# Reshaping a minibinder against a Gemella ImmA/IrrE peptidase

A phenylalanine on a loop is the landmark of this site on the ImmA/IrrE family metallo-endopeptidase from Gemella. Nearby helices offer isoleucines and a leucine, bordered by charged residues, and a 65-residue minibinder meets them with two helices. All structures and binding effects here are computed predictions, not measurements.

Target sequence: MVNYEKIVKIIREIAPQLSLENVIEDIEKAVESIGISVKYSDMTHLETSDVSGYVRVINGIPEIIVNSGDIEQRRRFTIAHELGHIFLHWGWFPGEYLSEGLVEVSYRNGKYTKEELKREREADKFAAEFLAPKKEVERSLKRYEENGILDKEEQIELLAKEYRVSNQMAYRLWFDNRFGD

Starting binder: QKDSSSSERRRRIKLMIELLELLLEIFDDSASDASSSSSSSATRIRAIEKRLRRRMRRFERLLRQ

Co-folded model of the target and the binder:
């Protein structure tokens, strides 16, 4: 079973520029500080906007392309998701060069082969831990309760604000903490 | 003192080895799914696994120096 908590922890020790604080403040700046290019593309001119982002190699350097039409929380998740491909599936470390022709495309509707779907799920699990580590979410929820905030929907709204994630993701973080997943 | 710089380099090498071990667990899980396939995806997975193992051996050698 893949230990995403430990993977993200080690990545942050190797690359302190990717601290949770830096990522919450500005994920693009954090990611660029370790030598990954982040660019935005207006994909609204495509007849079907099934693409949320992709990652490719340009002159040996990873480059993340994000759909500029997405809202901020989705763009942040897309960057973290593509970073998951870079670290988990390409095995990239800061300062390395990669082979040309590597590319991963992220689709909204998830029409993937079984192998592709597994990788997309791995990148999603990496992104979730990277943006909102389970232990940090646990500490946040305990702090909300200590401050008298016991309402489920208030707690979810606070998670979404604290970690700058969508309400849907914040619900998932809340649910996973409460029910152990 | 120069010893602290050398100690930090060794610590980072140990972290890189540990990370590579964790990443290889991902590919061990994938290998069971790709055993029946000669697709370009399966070939790419095996190539990445080989690169990670080669890199880990390199870091292990550096740690012993």
């Amino acid at each position: 079973m893949v230990n995403y908590e430990k993977i993200v922890k080690i990545i942050r020790e190797i690359a302190p520029q990717l601290s949770l604080e830096n990522v919450i403040e500005d994920i693009e700046k954090a990611v660029e500080s370790i030598g990954i290019s982040v660019k935005y593309s207006d994909m609204t001119h495509l007849e079907t906007s099934d693409v949320s982002g992709y990652v490719r190699v340009i002159n040996g350097i990873p480059e993340i392309i994000v759909n500029s039409g997405d809202i901020e929380q989705r763009r942040r998740f897309t960057i973290a998701h593509e970073l998951g491909h870079i670290f988990l599936h390409w095995g990239w470390f800061p300062g390395e060069y990669l082979s040309e022709g590597l590319v991963e495309v992220s689709y909204r509707n998830g029409k993937y082969t079984k192998e592709e779907l597994k990788r997309e799920r791995e990148a999603d699990k990496f992104a979730a831990e990277f943006l909102a580590p389970k232990k940090e979410v646990e500490r946040s929820l305990k702090r909300y309760e200590e401050n008298g905030i016991l309402d489920k929907e208030e707690q979810i709204e606070l998670l979404a604000k604290e970690y700058r994630v969508s309400n849907q993701m914040a619900y998932r973080l809340w649910f996973d903490n409460r029910f152990g997943d | 003192q120069k010893d602290s710089s050398s100690s930090e380099r060794r610590r980072r090498i140990k972290l890189m080895i540990e990370l590579l071990e964790l990443l290889l667990e991902i590919f061990d899980d994938s290998a069971s799914d790709a055993s029946s396939s000669s697709s370009s995806s399966a070939t790419r997975i095996r190539a990445i696994e080989k690169r990670l193992r080669r890199r880990m051996r390199r870091f292990e050698r550096l740690l012993r120096q």

The binder's first helix lays Leu15, Met16, Leu19 and Leu22 along the target's Ile7, Ile10, Ile11 and Ile14. Its second helix reaches the target loop carrying Trp90, Gly91, Glu96 and that phenylalanine, Phe93. Each trial makes replacements in the incumbent, the best binder so far, and is judged against it.

## Trial 1: L15N, D33S and R51Y

So here's the deal with the L15N, D33S and R51Y variant: it is predicted to bind worse. Leu15 lies against target Ile10, Glu13 and Ile14, whereas asparagine only hydrogen-bonds to Glu13. On the second helix, Tyr51 trades arginine's bond to the target's Trp90 backbone for one to Glu96. Binder position 33 has no steady contact either way. The new bonds probably cannot repay the lost nonpolar cover, and the starting design stays.

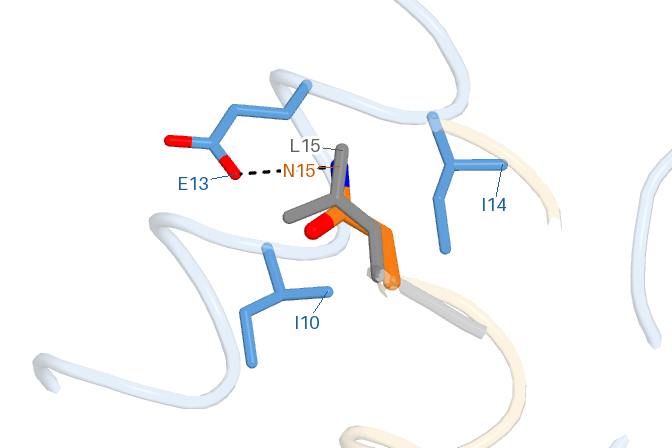
L15N beside target Ile10, Glu13 and Ile14, with the old side chain gray, the new one orange and target residues blue. In every panel, a dashed line is a polar contact in that particular model; the text goes by what most predictions agree on, which may be fewer bonds.

## Trial 2: L22Y and L23F

The thing to know about L22Y with L23F is that it weakens the predicted interaction. Both first-helix rings reach further than the leucines: Tyr22 adds target Ile10 to Lys6 and Ile7, and Phe23 adds target Phe87 and Gly91 to Leu88. These contacts do not explain the decline, and neither replacement is kept.

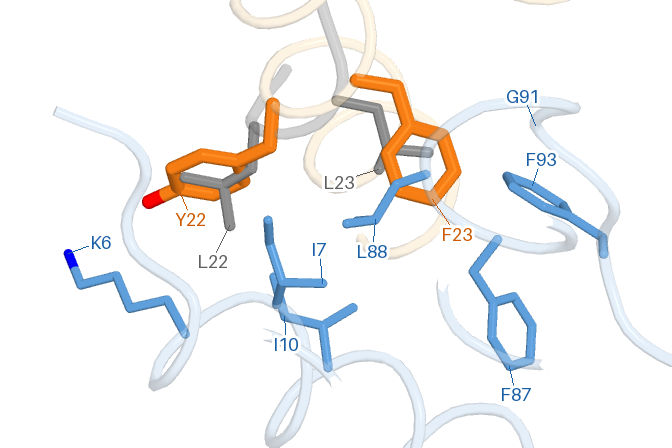
L22Y and L23F with target Lys6, Ile7, Ile10, Phe87, Leu88 and Gly91.

## Trial 3: L15I, L20E and I48L

Together, L15I, L20E and I48L seem to hurt predicted binding badly. Ile15 retains only target Ile14, while the binder's Leu19 shifts from target Ile7 and Ile11 to Ile10. Glu20 puts a charge where leucine meets target Phe93, which is probably costly. On the second helix, Leu48 gains fuller contact with target His89 and Trp90, but the whole set is dropped.

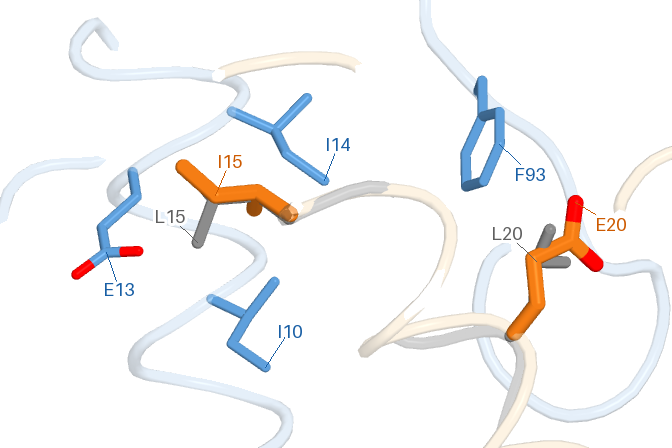
L15I and L20E with target Ile10, Glu13, Ile14 and Phe93.

## Trial 4: L20A and F27L

Relative to the incumbent, L20A with F27L is predicted to benefit binding. Both replacements shrink first-helix side chains. Ala20 gives up target Phe93, and Leu27 still grazes target Leu88 and His89 but no longer Arg119.

The gains appear on the second helix: Arg44 meets target Leu102, Ile48 meets target Trp90, and Arg51 bonds to the target's Gly91 backbone. Less bulk may let that helix settle closer, although Leu19 loses target Ile7 and Ser30 loses its bond to target Arg119. Neither replacement can be credited alone, and both enter the new incumbent.

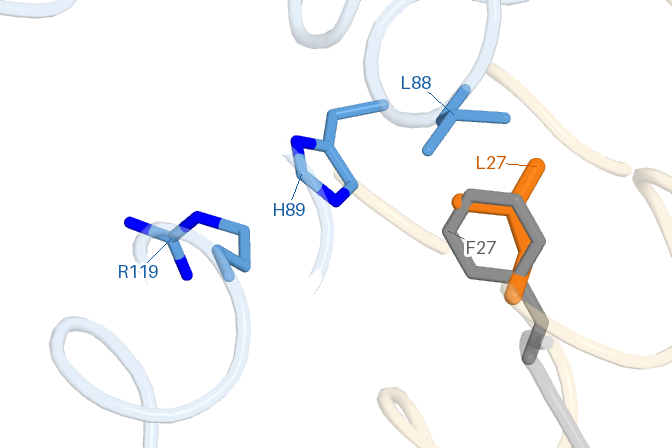
F27L with target Leu88, His89 and Arg119.

## Trial 5: L15E, I26T and I48V

The prediction for L15E, I26T and I48V against the target: strongly unfavorable. Glu15 loses target Ile10 and sits near the like charge of target Glu13, whose salt bridge to the binder's Arg11 disappears. Thr26 and Val48 keep their respective target partners, Val2 and Trp90. Repulsion is a plausible cause, though not an isolated one. The incumbent stays.

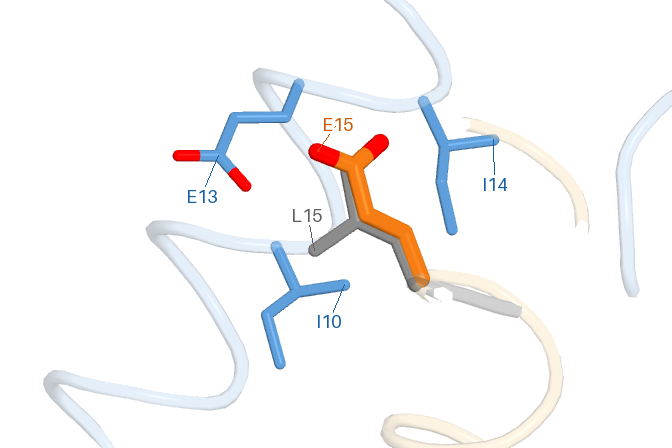
L15E with target Ile10, Glu13 and Ile14.

## Trial 6: L19I, L27M and A34G

Here's the deal with L19I, L27M and A34G: the variant is expected to bind worse. Ile19 keeps target Phe93 but exchanges Ile11 for Ile7 and Ile10. Met27 skims target Leu88 and His89 as leucine does, and Gly34, in the binder's loop, loses a faint touch on target Glu115. Isoleucine branches closer to the backbone than leucine and may fit less well here. Nothing carries forward.

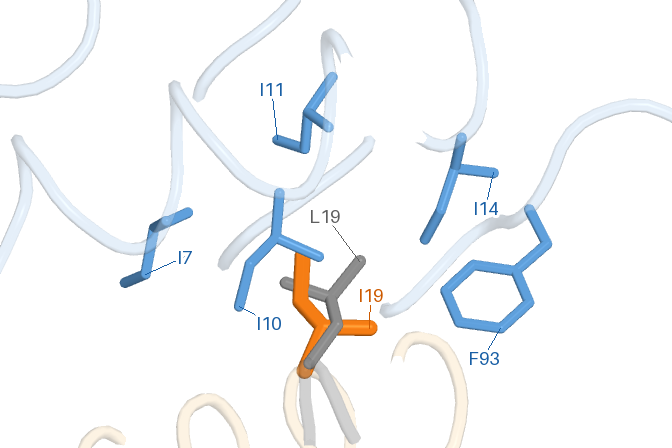
L19I with target Ile7, Ile10, Ile11, Ile14 and Phe93.

## Trial 7: D29Y and L52N

What matters about D29Y with L52N is that it greatly weakens the modelled interaction. Late in the first helix, Tyr29 swaps aspartate's salt bridge with target Lys118 for a bond to the target's Met1 backbone. On the second helix, Asn52 loses leucine's contact with target Gly91, and Arg51 loses its bond there too. Loosening both regions probably accounts for the drop, and the incumbent holds.

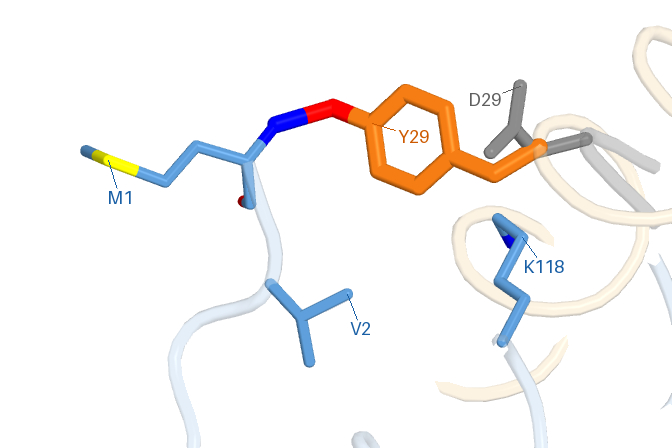
D29Y with target Met1, Val2 and Lys118.

## Trial 8: E18D, D29S and I48L

As a group, E18D, D29S and I48L seem not to matter for predicted binding. On the first helix, Asp18 and Ser29 forfeit salt bridges to target Lys6 and Lys118, respectively. Leu48 adds target His89 to Trp90, and the binder's Ser41 reaches target Glu115. Gains may offset losses, or these bridges may be worth little. The incumbent is retained.

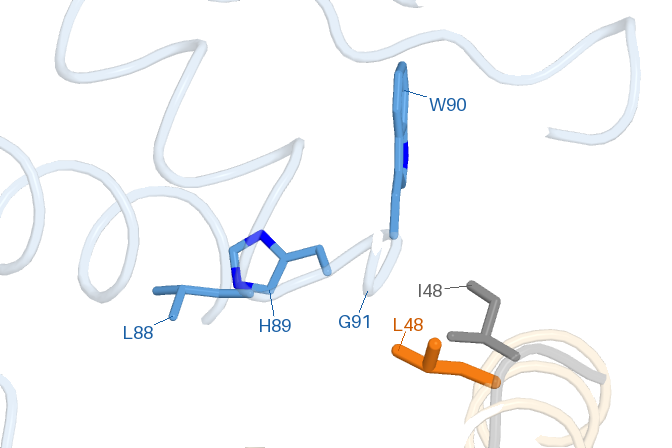
I48L with target Leu88, His89, Trp90 and Gly91.

## Trial 9: L23W and I26L

Compared with the incumbent, L23W with I26L is predicted to be highly detrimental. Trp23 spreads from target Leu88 to Phe87, Gly91, Trp92 and Phe93, bonding to the Phe87 backbone. Leu26 adds target Leu88 and Glu122 to Val2. Meanwhile, the second helix loses contacts with target Leu102, Trp90 and Gly91, suggesting that first-helix bulk wedges it away. Both replacements are discarded.

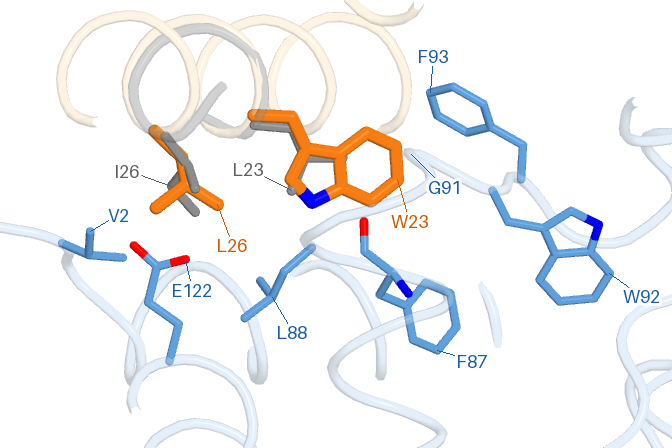
L23W and I26L with target Val2, Phe87, Leu88, Trp92, Phe93 and Glu122.

## Trial 10: A20F and L27E

For A20F and L27E, the computed verdict is strongly unfavorable. Phe20 reaches target Phe93, which alanine does not, and Glu27 replaces leucine's light touches with a salt bridge to target Arg119. Yet the second-helix contacts gained in trial 4 vanish, again suggesting a need for room near these positions. The incumbent keeps Ala20 and Leu27.

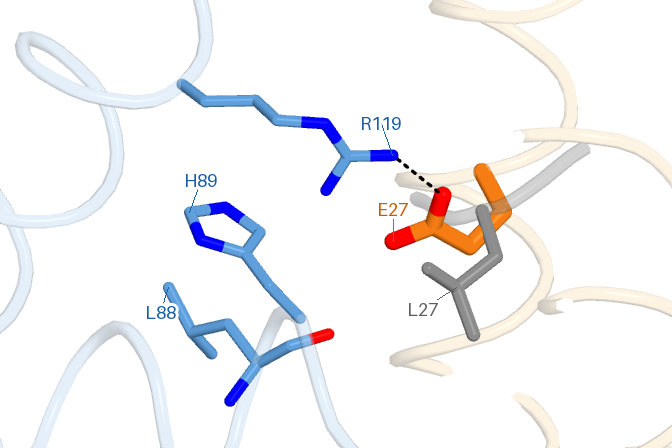
L27E with target Leu88, His89 and Arg119.

## Trial 11: M16Q, L52M and R55E

The story with M16Q, L52M and R55E is that the variant is predicted to bind worse. Gln16 still meets target Ile14 and Phe93, though with a more polar side chain, and Met52 keeps target Gly91. On the second helix, Glu55 loses arginine's hold on target Gly91 and Phe93, and faces target Glu96 with a like charge instead of a salt bridge. That reversal probably contributes, and the set is dropped.

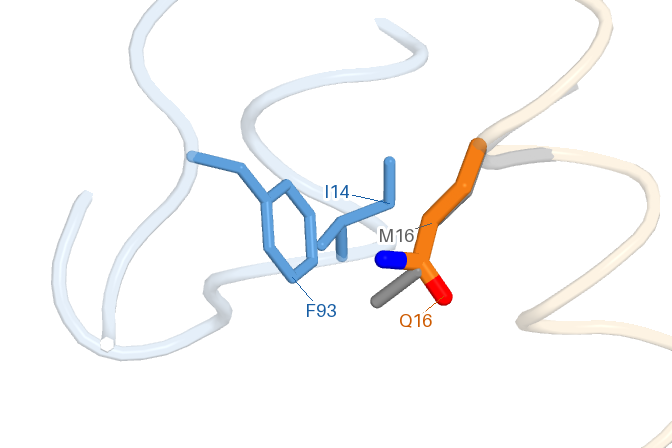
M16Q with target Ile14 and Phe93.

## Trial 12: D29L and R51Y

The thing to know about D29L with R51Y is that it weakens the computed interaction. Leu29 cannot form a salt bridge with target Lys118. Tyr51 merely brushes the target loop, where arginine bonds to the Trp90 and Gly91 backbones and pairs with Glu96. Arginine's flexible, charged hydrogen-bond donor seems better suited there, although neither R51Y trial isolates it. The incumbent stands.

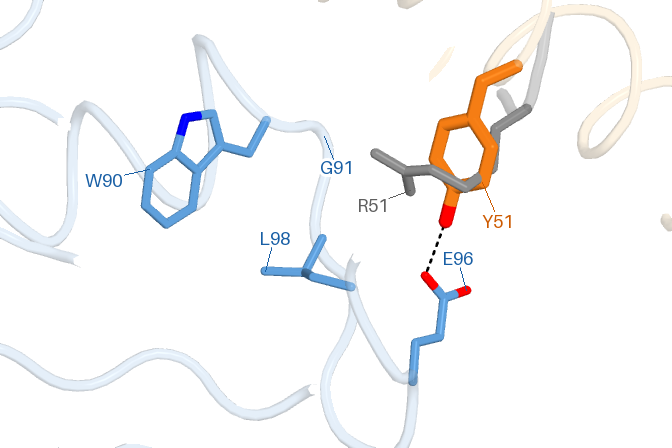
R51Y with target Trp90, Gly91, Glu96 and Leu98.

## Trial 13: D33V, S35P and R55K

Together, D33V, S35P and R55K seem to help predicted binding. At the end of the first helix, Val33 rests against target Glu115, whereas aspartate only grazes target Lys118. Pro35, like serine, has no steady contact but may stiffen the binder's loop. Lys55 preserves arginine's interactions with target Gly91, Phe93 and Glu96, and adds packing against Glu96. The credit cannot be divided, and all three join the incumbent.

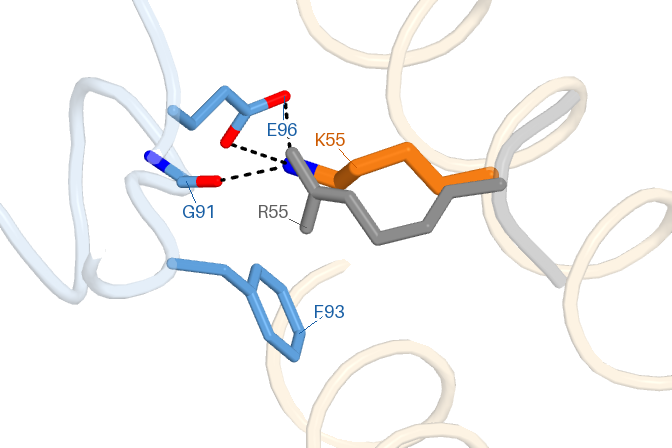
R55K with target Gly91, Phe93 and Glu96.

## Trial 14: E18P and L19I

Against the incumbent, E18P with L19I is expected to be severely detrimental to binding. Beforehand, Glu18 pairs with target Lys6 and touches Ile10, while Leu19 covers target Ile11 and Phe93. The variant cannot be placed reliably, so its contacts are unknown. Proline lacks the backbone hydrogen a helix needs and may disrupt the first helix, which fits the milder decline when L19I appears without it. Neither is kept.

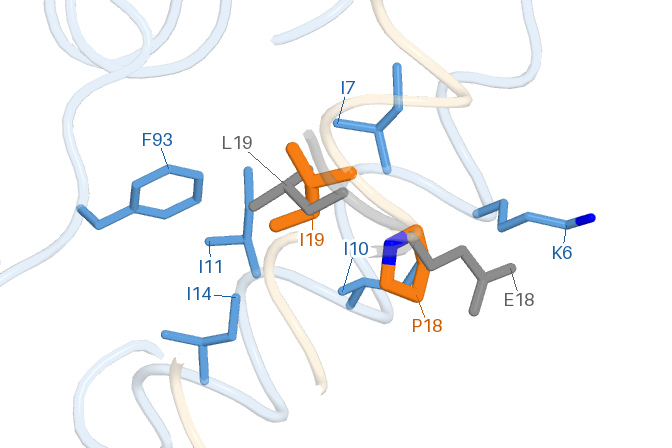
E18P and L19I with target Lys6, Ile7, Ile10, Ile11, Ile14 and Phe93.

## Trial 15: L19V, I48M and L52Y

The modelled effect of L19V, I48M and L52Y: strongly unfavorable. The shorter Val19 keeps target Phe93 but loses Ile11. Met48 retains target Trp90, and Tyr52 stays on target Gly91 while bonding to the Leu88 backbone. However, the binder's Arg51 loses its bridge to target Glu96. A gap at one position and crowding at another may both contribute. The incumbent remains.

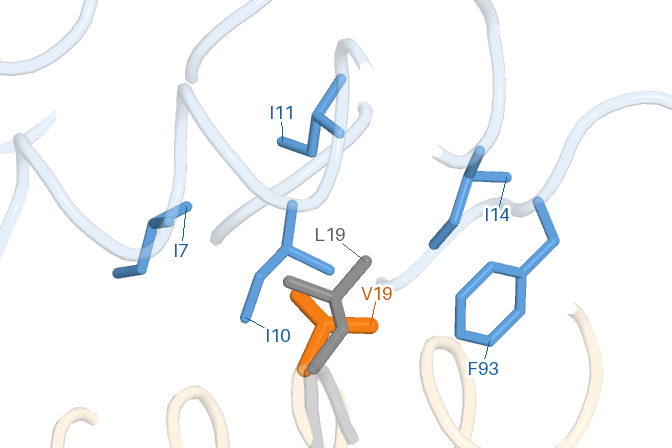
L19V with target Ile7, Ile10, Ile11, Ile14 and Phe93.

## Trial 16: A42G and R44E

So here's the deal with A42G and R44E: the variant is predicted to bind worse. Glu44 removes arginine's like-charge encounter with target Arg119 but finds no steady partner, and binder position 42 has none either way. The contacts do not explain this result, though glycine may destabilize the second helix. Both replacements are left behind.

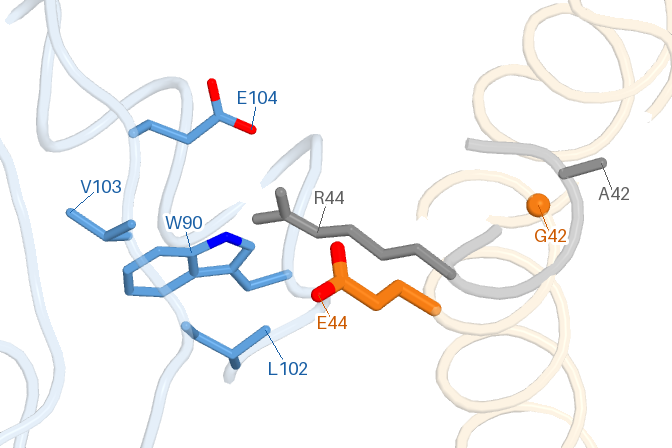
R44E and A42G with target Trp90, Leu102, Val103 and Glu104.

## The resulting design

The overall best is the trial 13 design, carrying L20A, F27L, D33V, S35P and R55K. It is predicted to bind far better than the start, with a confidently modelled interface.

Final binder: QKDSSSSERRRRIKLMIELAELLLEILDDSASVAPSSSSSSATRIRAIEKRLRRKMRRFERLLRQ

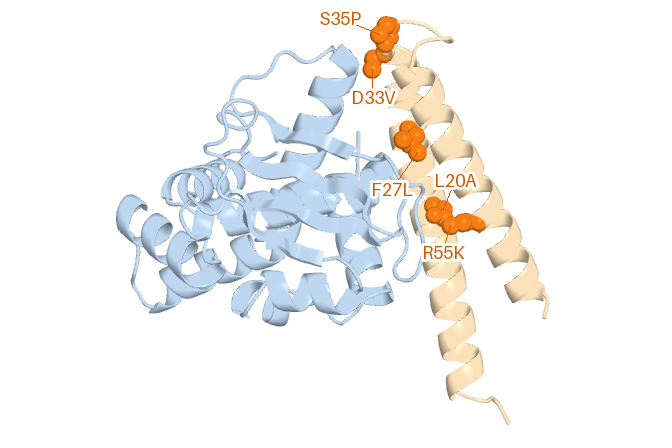
The final complex, with the target pale blue, the binder pale orange and side chains that differ from the start as orange spheres.

## What this target wants

The predictions favor a nonpolar first-helix face of moderate size: leucines at binder positions 15, 19 and 22 against the target's isoleucines, Leu23 against target Leu88, and Ile26 against target Val2. The binder's Met16, Leu19, Lys55 and Phe59 surround target Phe93. Small Ala20 and modest Leu27 appear to leave room for the second helix.

On that helix, they favor aliphatic residues at 48 and 52 beside target Trp90 and Gly91, and positive side chains at 51 and 55 that bond to the loop's backbone and pair with target Glu96. Val33 and Pro35 are favored in company with Lys55.

Because replacements come in groups, individual cautions remain inferences. The predictions discourage polar residues at binder position 15, branching near the backbone at 15 or 19, aromatic bulk at 20, 23 or 52, negative charge at 55, and proline or glycine within the helices. Above all, they favor keeping both helices engaged over adding contacts to one side chain.